A nanobody against a bacterial DUF1801 domain-containing protein

The target was a bacterial DUF1801 domain-containing protein: MGVREEISKIPKLKNIGLALIDYIESLYPGIIFELKTKRWVPSENFVTFTVQHARAQNIVISLRGNPKEFLEFEELPLREGMGYGAYTECTLERANQLPALAMHVRKAYELYSEGSTRDKKHPKITEI

The starting nanobody, numbered sequentially along its chain, was: EVQLVESGGGLVQAGGSLRLSCVASGIPRPPVYMAWYRQPPGNERDWVATITRRGTDYADSVKGRFTVSRDNAKNTLYLQMNSLEPEDTATYYCWDMSPQIWGQGTLVTVSS

The two are predicted to dock like this:
């Protein structure tokens, strides 16, 4: 079972949840999602999500970054995730939340990429 | 450079119809997510409708009266508004998730 198939088990979130996956793939073409326990973990680990299709009918999102890195919107409350400020958490449960979430996913990707693309051990040729 | 330009707003009587357009330029591929918002005079900007590659979603206040659609060949997003009510009076904006930009807005005035 793939990530899209599991998201599709929540009818009210199918459209925007599949759009979220499409958006993440547009940020990193070729990204692969792996299910670890109940959490979908992409190969570039800036966002993870747990699809809760049995009773809650929502998707719990964990974002790389401290809550202070994100501009909070009324429709998508943010909370501190695991790691004492390393992660931010929110819950996707309504269609109008995707624009706010997409902004946060982009920010999380930017924070992740700054860490993975900065190589402070290897100076640029322009620094010599 | 990416731009969104809305058009089609105007004055219409209650019960009438309008079709709004949002032309996208500088976007090289079909959008993942676009949305219509509206800002009634003196109020906050509210979500109206969403279109993705997979489907559409609507705010409860417009379900059954408004239809969002897209013409990919023209890079144009549409909002068909039927059975308009005075409460639909607002400036309507389109929004694109990637690169996360707004259009300038088009004013719709629904008179009784």
């Amino acid at each position: 079972m793939g990530v899209r198939e599991e998201i599709s088990k929540i009818p009210k979130l199918k459209n925007i949840g599949l759009a979220l996956i499409d958006y993440i793939e547009s940020l990193y073409p070729g990204i692969i999602f792996e299910l670890k326990t109940k959490r979908w973990v992409p190969s570039e680990n800036f966002v993870t999500f747990t699809v809760q299709h049995a009773r809650a009918q929502n998707i719990v999102i964990s974002l790389r970054g401290n809550p202070k890195e994100f501009l909070e919107f009324e429709e998508l409350p943010l909370r501190e995730g695991m790691g004492y400020g390393a992660y931010t958490e929110c819950t996707l449960e309504r269609a109008n939340q995707l624009p706010a979430l997409a902004m946060h996913v982009r920010k999380a990707y930017e924070l992740y990429s700054e860490g993975s693309t900065r190589d402070k051990k290897h100076p640029k040729i322009t620094e010599i | 450079e990416v731009q969104l330009v809305e058009s089609g707003g105007g004055l219409v009587q209650a019960g009438g119809s309008l079709r709004l357009s949002c032309v996208a330029s500088g976007i090289p591929r079909p959008p993942v997510y676009m949305a219509w918002y509206r800002q009634p005079p003196g109020n906050e900007r509210d979500w109206v409708a969403t279109i993705t590659r997979r489907g559409t979603d609507y705010a409860d206040s417009v379900k059954g009266r408004f239809t969002v659609s897209r013409d990919n060949a023209k890079n144009t997003l549409y909002l068909q508004m039927n059975s308009l009510e005075p409460e639909d009076t607002a400036t309507y904006y389109c929004w694109d998730m990637s690169p996360q930009i707004w259009g300038q807005g088009t004013l719709v005035t629904v008179s009784s």

All structures and effects described here came from computation, and none was measured in an experiment.

Step 1. We begin with G55->T in the binder's CDR2, where the glycine backbone had hydrogen-bonded to target N15. The substitution was predicted to be neutral, and the parent sequence stayed. Threonine only grazed N15, and binder R54 lost its salt bridge to target D22, while binder Y37 gained a hydrogen bond to the backbone of target A95. These changes may have offset one another.

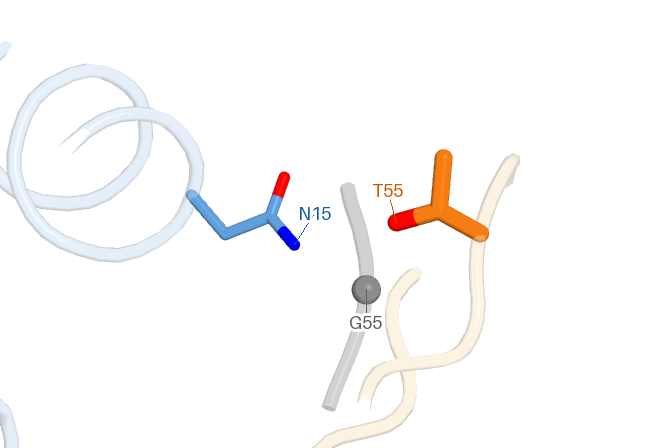
G55->T beside target N15, with the old side chain in gray, the new one in orange and target residues in blue. Here and below, any dashes link polar atoms that lie close in one sampled model; some don't hold up in repeat predictions, and the text doesn't count them.

Step 2. Next came Y33->F + Q100->N. In CDR1, Y33 had rested on target L98 and P99; in CDR3, Q100 had touched target M103 and R106 and hydrogen-bonded to the backbone of A102. Predicted binding was improved, and this became the parent sequence. F33 lay against target A19, Y23, L98 and A102, while N100 kept M103 and R106 without the hydrogen bond. Dropping a hydroxyl may have suited that largely nonpolar patch, though neither substitution was tested alone.

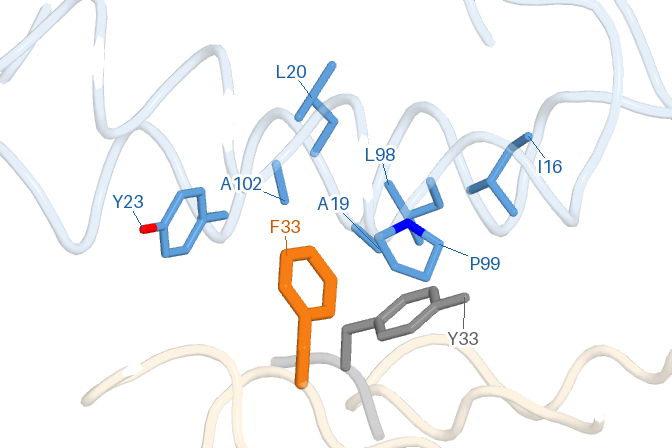
Y33->F among target A19, Y23, L98, P99 and A102.

Step 3. F33->L replaced the ring that had contacted target A19, Y23, L98 and A102. This was predicted to be helpful and was carried forward. Leucine retained only L98, but binder R53 formed a salt bridge with target D22. Perhaps the smaller side chain let the neighboring loop settle more comfortably.

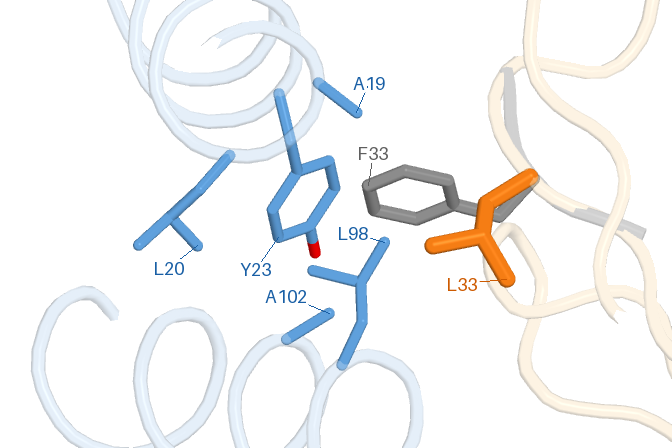
F33->L with target A19, L20, Y23, L98 and A102.

Step 4. In CDR3, M97->L changed a residue that had leaned on target Y23 and A102, with a backbone hydrogen bond to R106. The result was a predicted gain, giving a new parent sequence. Leucine preserved those contacts and added target M103. Its compact, branched shape probably fitted this hydrophobic surface better than flexible methionine.

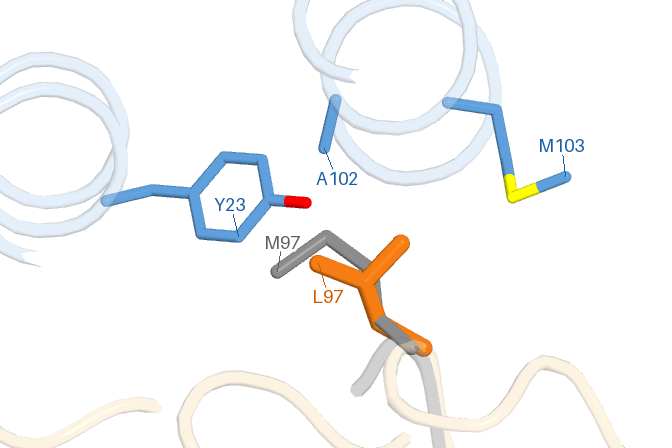
M97->L against target Y23, A102 and M103.

Step 5. T50->Y altered a CDR2 threonine that had only brushed target L98 and P99. It was predicted to be strongly deleterious and was discarded. Tyrosine reached target I16 and A95, but the binder sat differently, with its V32 leaving target Y23 and its T52 leaving target A19. The ring was probably too large for the space.

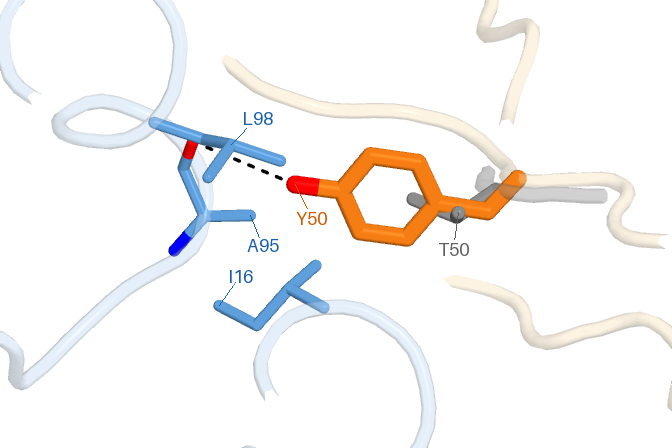
T50->Y near target I16, A95 and L98, with the old binder overlaid on the new pose.

Step 6. Now consider L33->N + T50->D, where the leucine had touched target L98 and the threonine had skimmed L98 and P99. This pair brought a large predicted loss and was dropped. N33 hydrogen-bonded to target D22 and D50 to target N15, but the binder moved, and its T52 and R54 left target A19. The new bonds probably could not repay the cost of placing polar groups at a nonpolar patch.

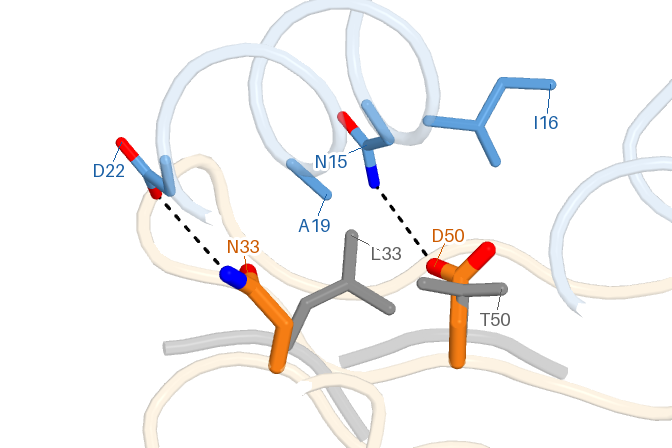
L33->N + T50->D near target N15, I16, A19 and D22, with the old binder overlaid on the new pose.

Step 7. N100->G removed a CDR3 side chain that had lain against target M103. Predicted binding was unchanged, so asparagine stayed. Glycine made only faint contact with target M103 and R106, while the backbone of binder P99 gained a hydrogen bond to R106. The side chain at 100 apparently contributed little.

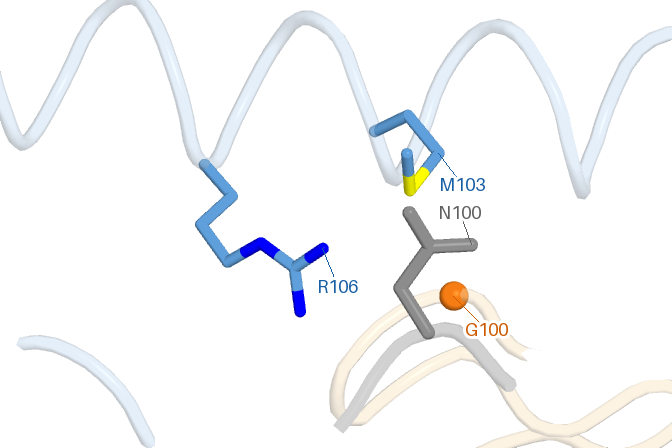
N100->G beside target M103 and R106.

Step 8. D57->E lengthened a CDR2 residue that had been touching target A95. The substitution was predicted to be harmless, but with no advantage it was not kept. Glutamate retained A95, reached target I16 and hydrogen-bonded to N15. The extra contacts may have been offset by the cost of ordering a longer side chain.

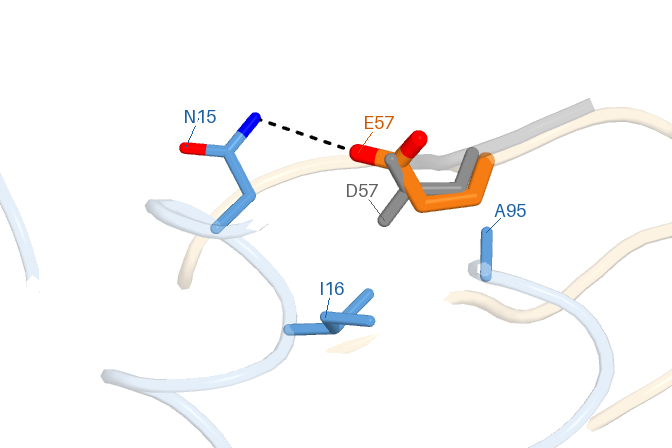
D57->E with target N15, I16 and A95.

Step 9. R54->N + S98->W involved both CDR2 and CDR3. R54 had stretched along target N15, L18 and A19 to a salt bridge with D22, close to the positive R4; S98 had scarcely met target Y23 and R106. Predicted binding was sharply reduced, and the parent sequence stood. N54 kept just L18 and a hydrogen bond to D22, while W98 contacted target Y23 and L27, its backbone bonding to R106. Either arginine's lost reach or tryptophan's bulk could have been responsible.

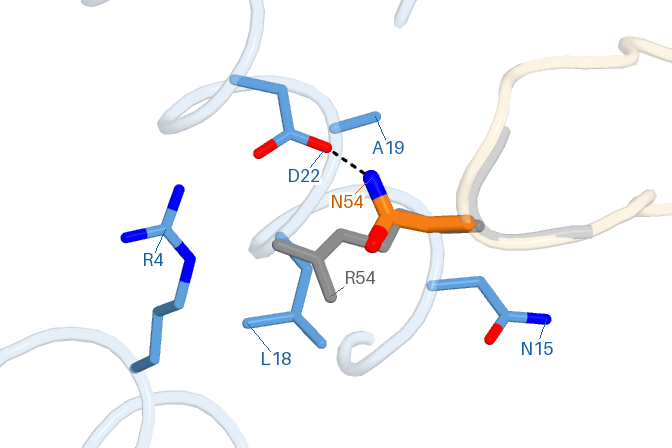
R54->N with target R4, N15, L18, A19 and D22.

Step 10. In V32->Y + T52->G, the CDR1 valine had rested against target Y23 and the CDR2 threonine against target A19. The pair was predicted to weaken binding greatly and was set aside. Y32 lay on target D22 and S26, G52 had no lasting contact, and the repositioned binder lost R54's contacts with target N15 and A19. Adding bulk at one site while removing it at another may have tilted the interface.

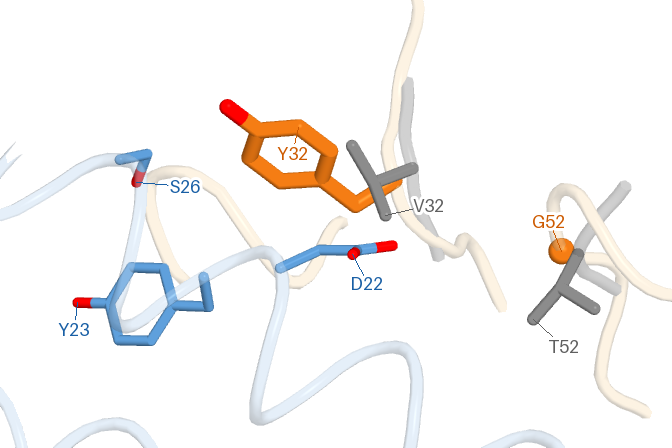
V32->Y + T52->G near target D22, Y23 and S26, with the old binder overlaid on the new pose.

Step 11. R54->Y + T56->V returned us to the CDR2 arginine that spanned target N15, L18 and A19 and paired with D22; T56 had only grazed N15. This was predicted to be harmful and was not retained. Y54 covered the same stretch and hydrogen-bonded to N15 and D22, whereas V56 made no consistent contact. Losing the charge opposite D22 may have mattered, although the valine could have contributed.

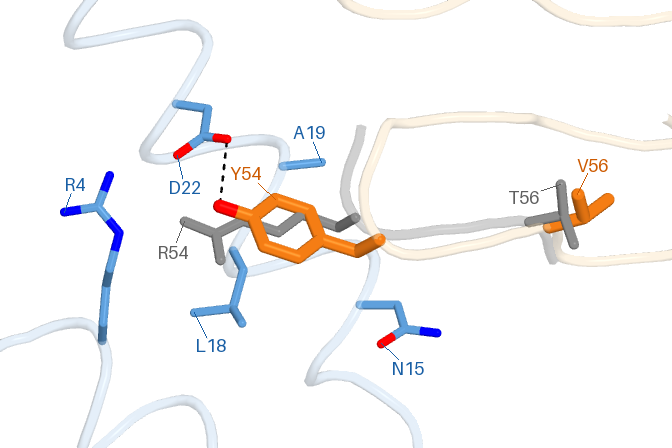
R54->Y + T56->V near target R4, N15, L18, A19 and D22.

Step 12. Then came L33->I + P99->N. The leucine had contacted target L98, and the binder's CDR3 proline had only brushed target R106. Together they were predicted to strengthen binding, and both entered the parent sequence. I33 touched target Y23 as well as L98, while N99 remained marginal. Binder L97 gained target P99, and its backbone hydrogen bond switched from R106 to Y23. Isoleucine's shape, a looser CDR3, or both may have helped.

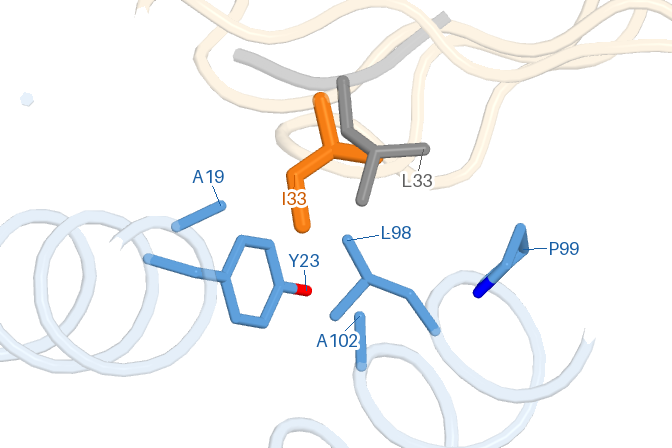
L33->I among target A19, Y23, L98, P99 and A102.

Step 13. T50->Y was tried on this new parent sequence, where threonine still only skimmed target L98 and P99. A large predicted loss followed, so threonine remained. Tyrosine contacted target A95, L98 and P99 and hydrogen-bonded to the A95 backbone. However, binder W47 lost target A95, W95 lost target P99, and L97 lost target A102. The ring seemed to make its contacts at its neighbors' expense.

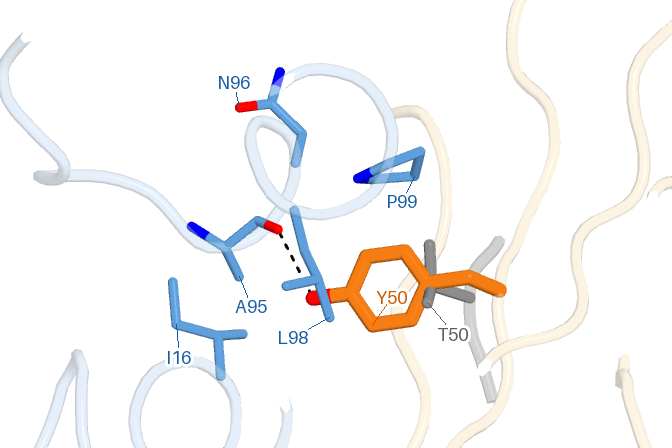
T50->Y with target I16, A95, N96, L98 and P99.

Step 14. L97->F enlarged the CDR3 residue lying on target P99, A102 and M103, its backbone bonded to Y23. Predicted binding was reduced, and leucine was retained. Phenylalanine made the same contacts, but binder W95 came away from target P99. The ring may have crowded a site that leucine already filled.

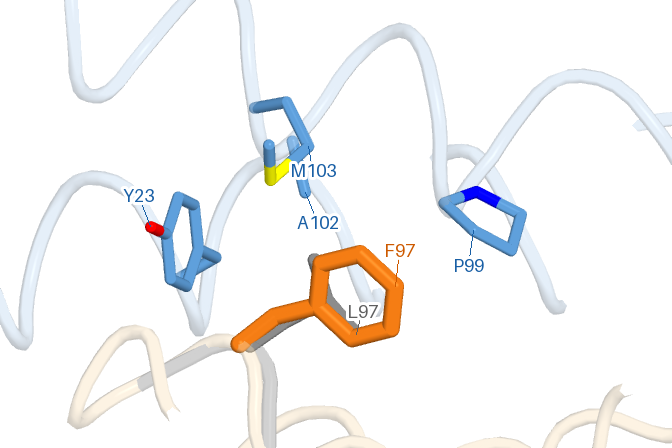
L97->F against target Y23, P99, A102 and M103.

Step 15. T50->Y + D57->I combined substitutions at the threonine bordering target L98 and P99 and the aspartate touching target A95. The combination was predicted to be very harmful and was dropped. Y50 again met A95, L98 and P99, and I57 lay on target N15 and I16. Binder Y37 lost target P99, and R53 lost its salt bridge to target D22. Since tyrosine alone had brought a large predicted loss, it was the likely cause.

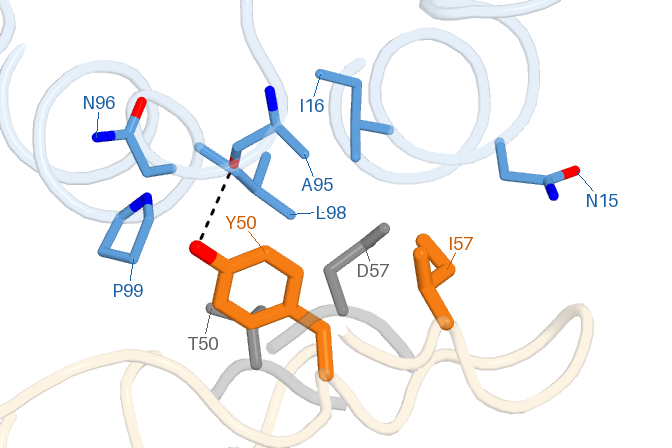
T50->Y + D57->I near target N15, I16, A95, N96, L98 and P99.

Step 16. With P28->Y + D57->F, the CDR1 proline had made no lasting target contact, and the aspartate had touched target A95. The pair was predicted to be neutral, leaving the parent sequence in place. Y28 stayed clear, F57 spread over target N15, I16 and A95, and binder R53 lost its salt bridge to target D22. Position 57 appeared to have room for a ring without benefiting from one.

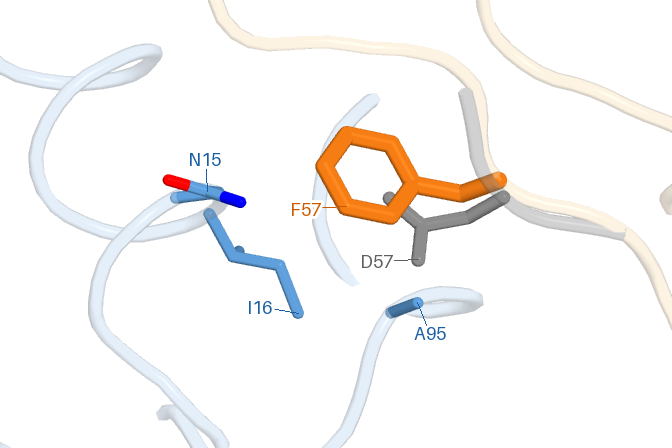
D57->F with target N15, I16 and A95.

Step 17. P30->S replaced another CDR1 proline that had no regular contact with the target. Predicted binding was unchanged, and proline stayed. Serine did not engage the target either, which probably explains the result.

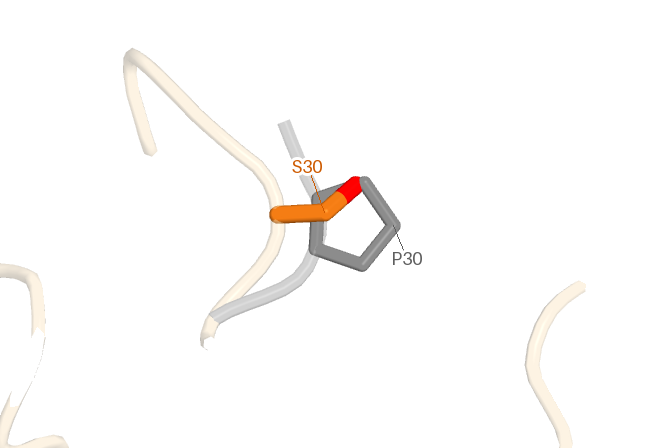
P30->S, with no target residue near enough to be drawn.

The best design was therefore the one from step 12, carrying Y33->I + M97->L + P99->N + Q100->N relative to the start. Its predicted binding was greatly improved, and its interface was modelled with confidence.

Its sequence was: EVQLVESGGGLVQAGGSLRLSCVASGIPRPPVIMAWYRQPPGNERDWVATITRRGTDYADSVKGRFTVSRDNAKNTLYLQMNSLEPEDTATYYCWDLSNNIWGQGTLVTVSS

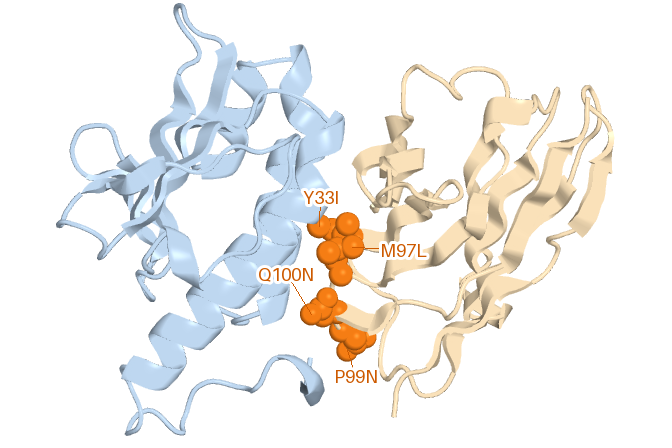
The final complex, with the target in pale blue, the binder in pale orange and side chains differing from the start as orange spheres.

So what did this target want from a binder? The predictions favored medium-sized, branched hydrophobic side chains against its helices: isoleucine or leucine at binder position 33, facing target L98 and the nearby Y23, and leucine at 97, facing target P99, A102 and M103. Around them, binder V32 met target D22 and Y23, T52 met A19, W47 met A95 and N96, and Y37 and W95 shared target P99.

On the polar side, the predictions favored keeping binder R54 opposite target D22, though it was only replaced alongside other substitutions, and its salt bridge was lost in step 1 without net predicted cost. Binder positions 28, 30, 55, 57 and 100 tolerated the changes that tested them without a predicted penalty, apart from the pairing of I57 with Y50.

Above all, the predictions favored keeping a small threonine at binder position 50 and avoiding tyrosine there. They also argued against phenylalanine at 97, the polar pair at 33 and 50, and the combination of a ring at 32 with glycine at 52. New contacts tended to be a poor trade when they displaced existing ones.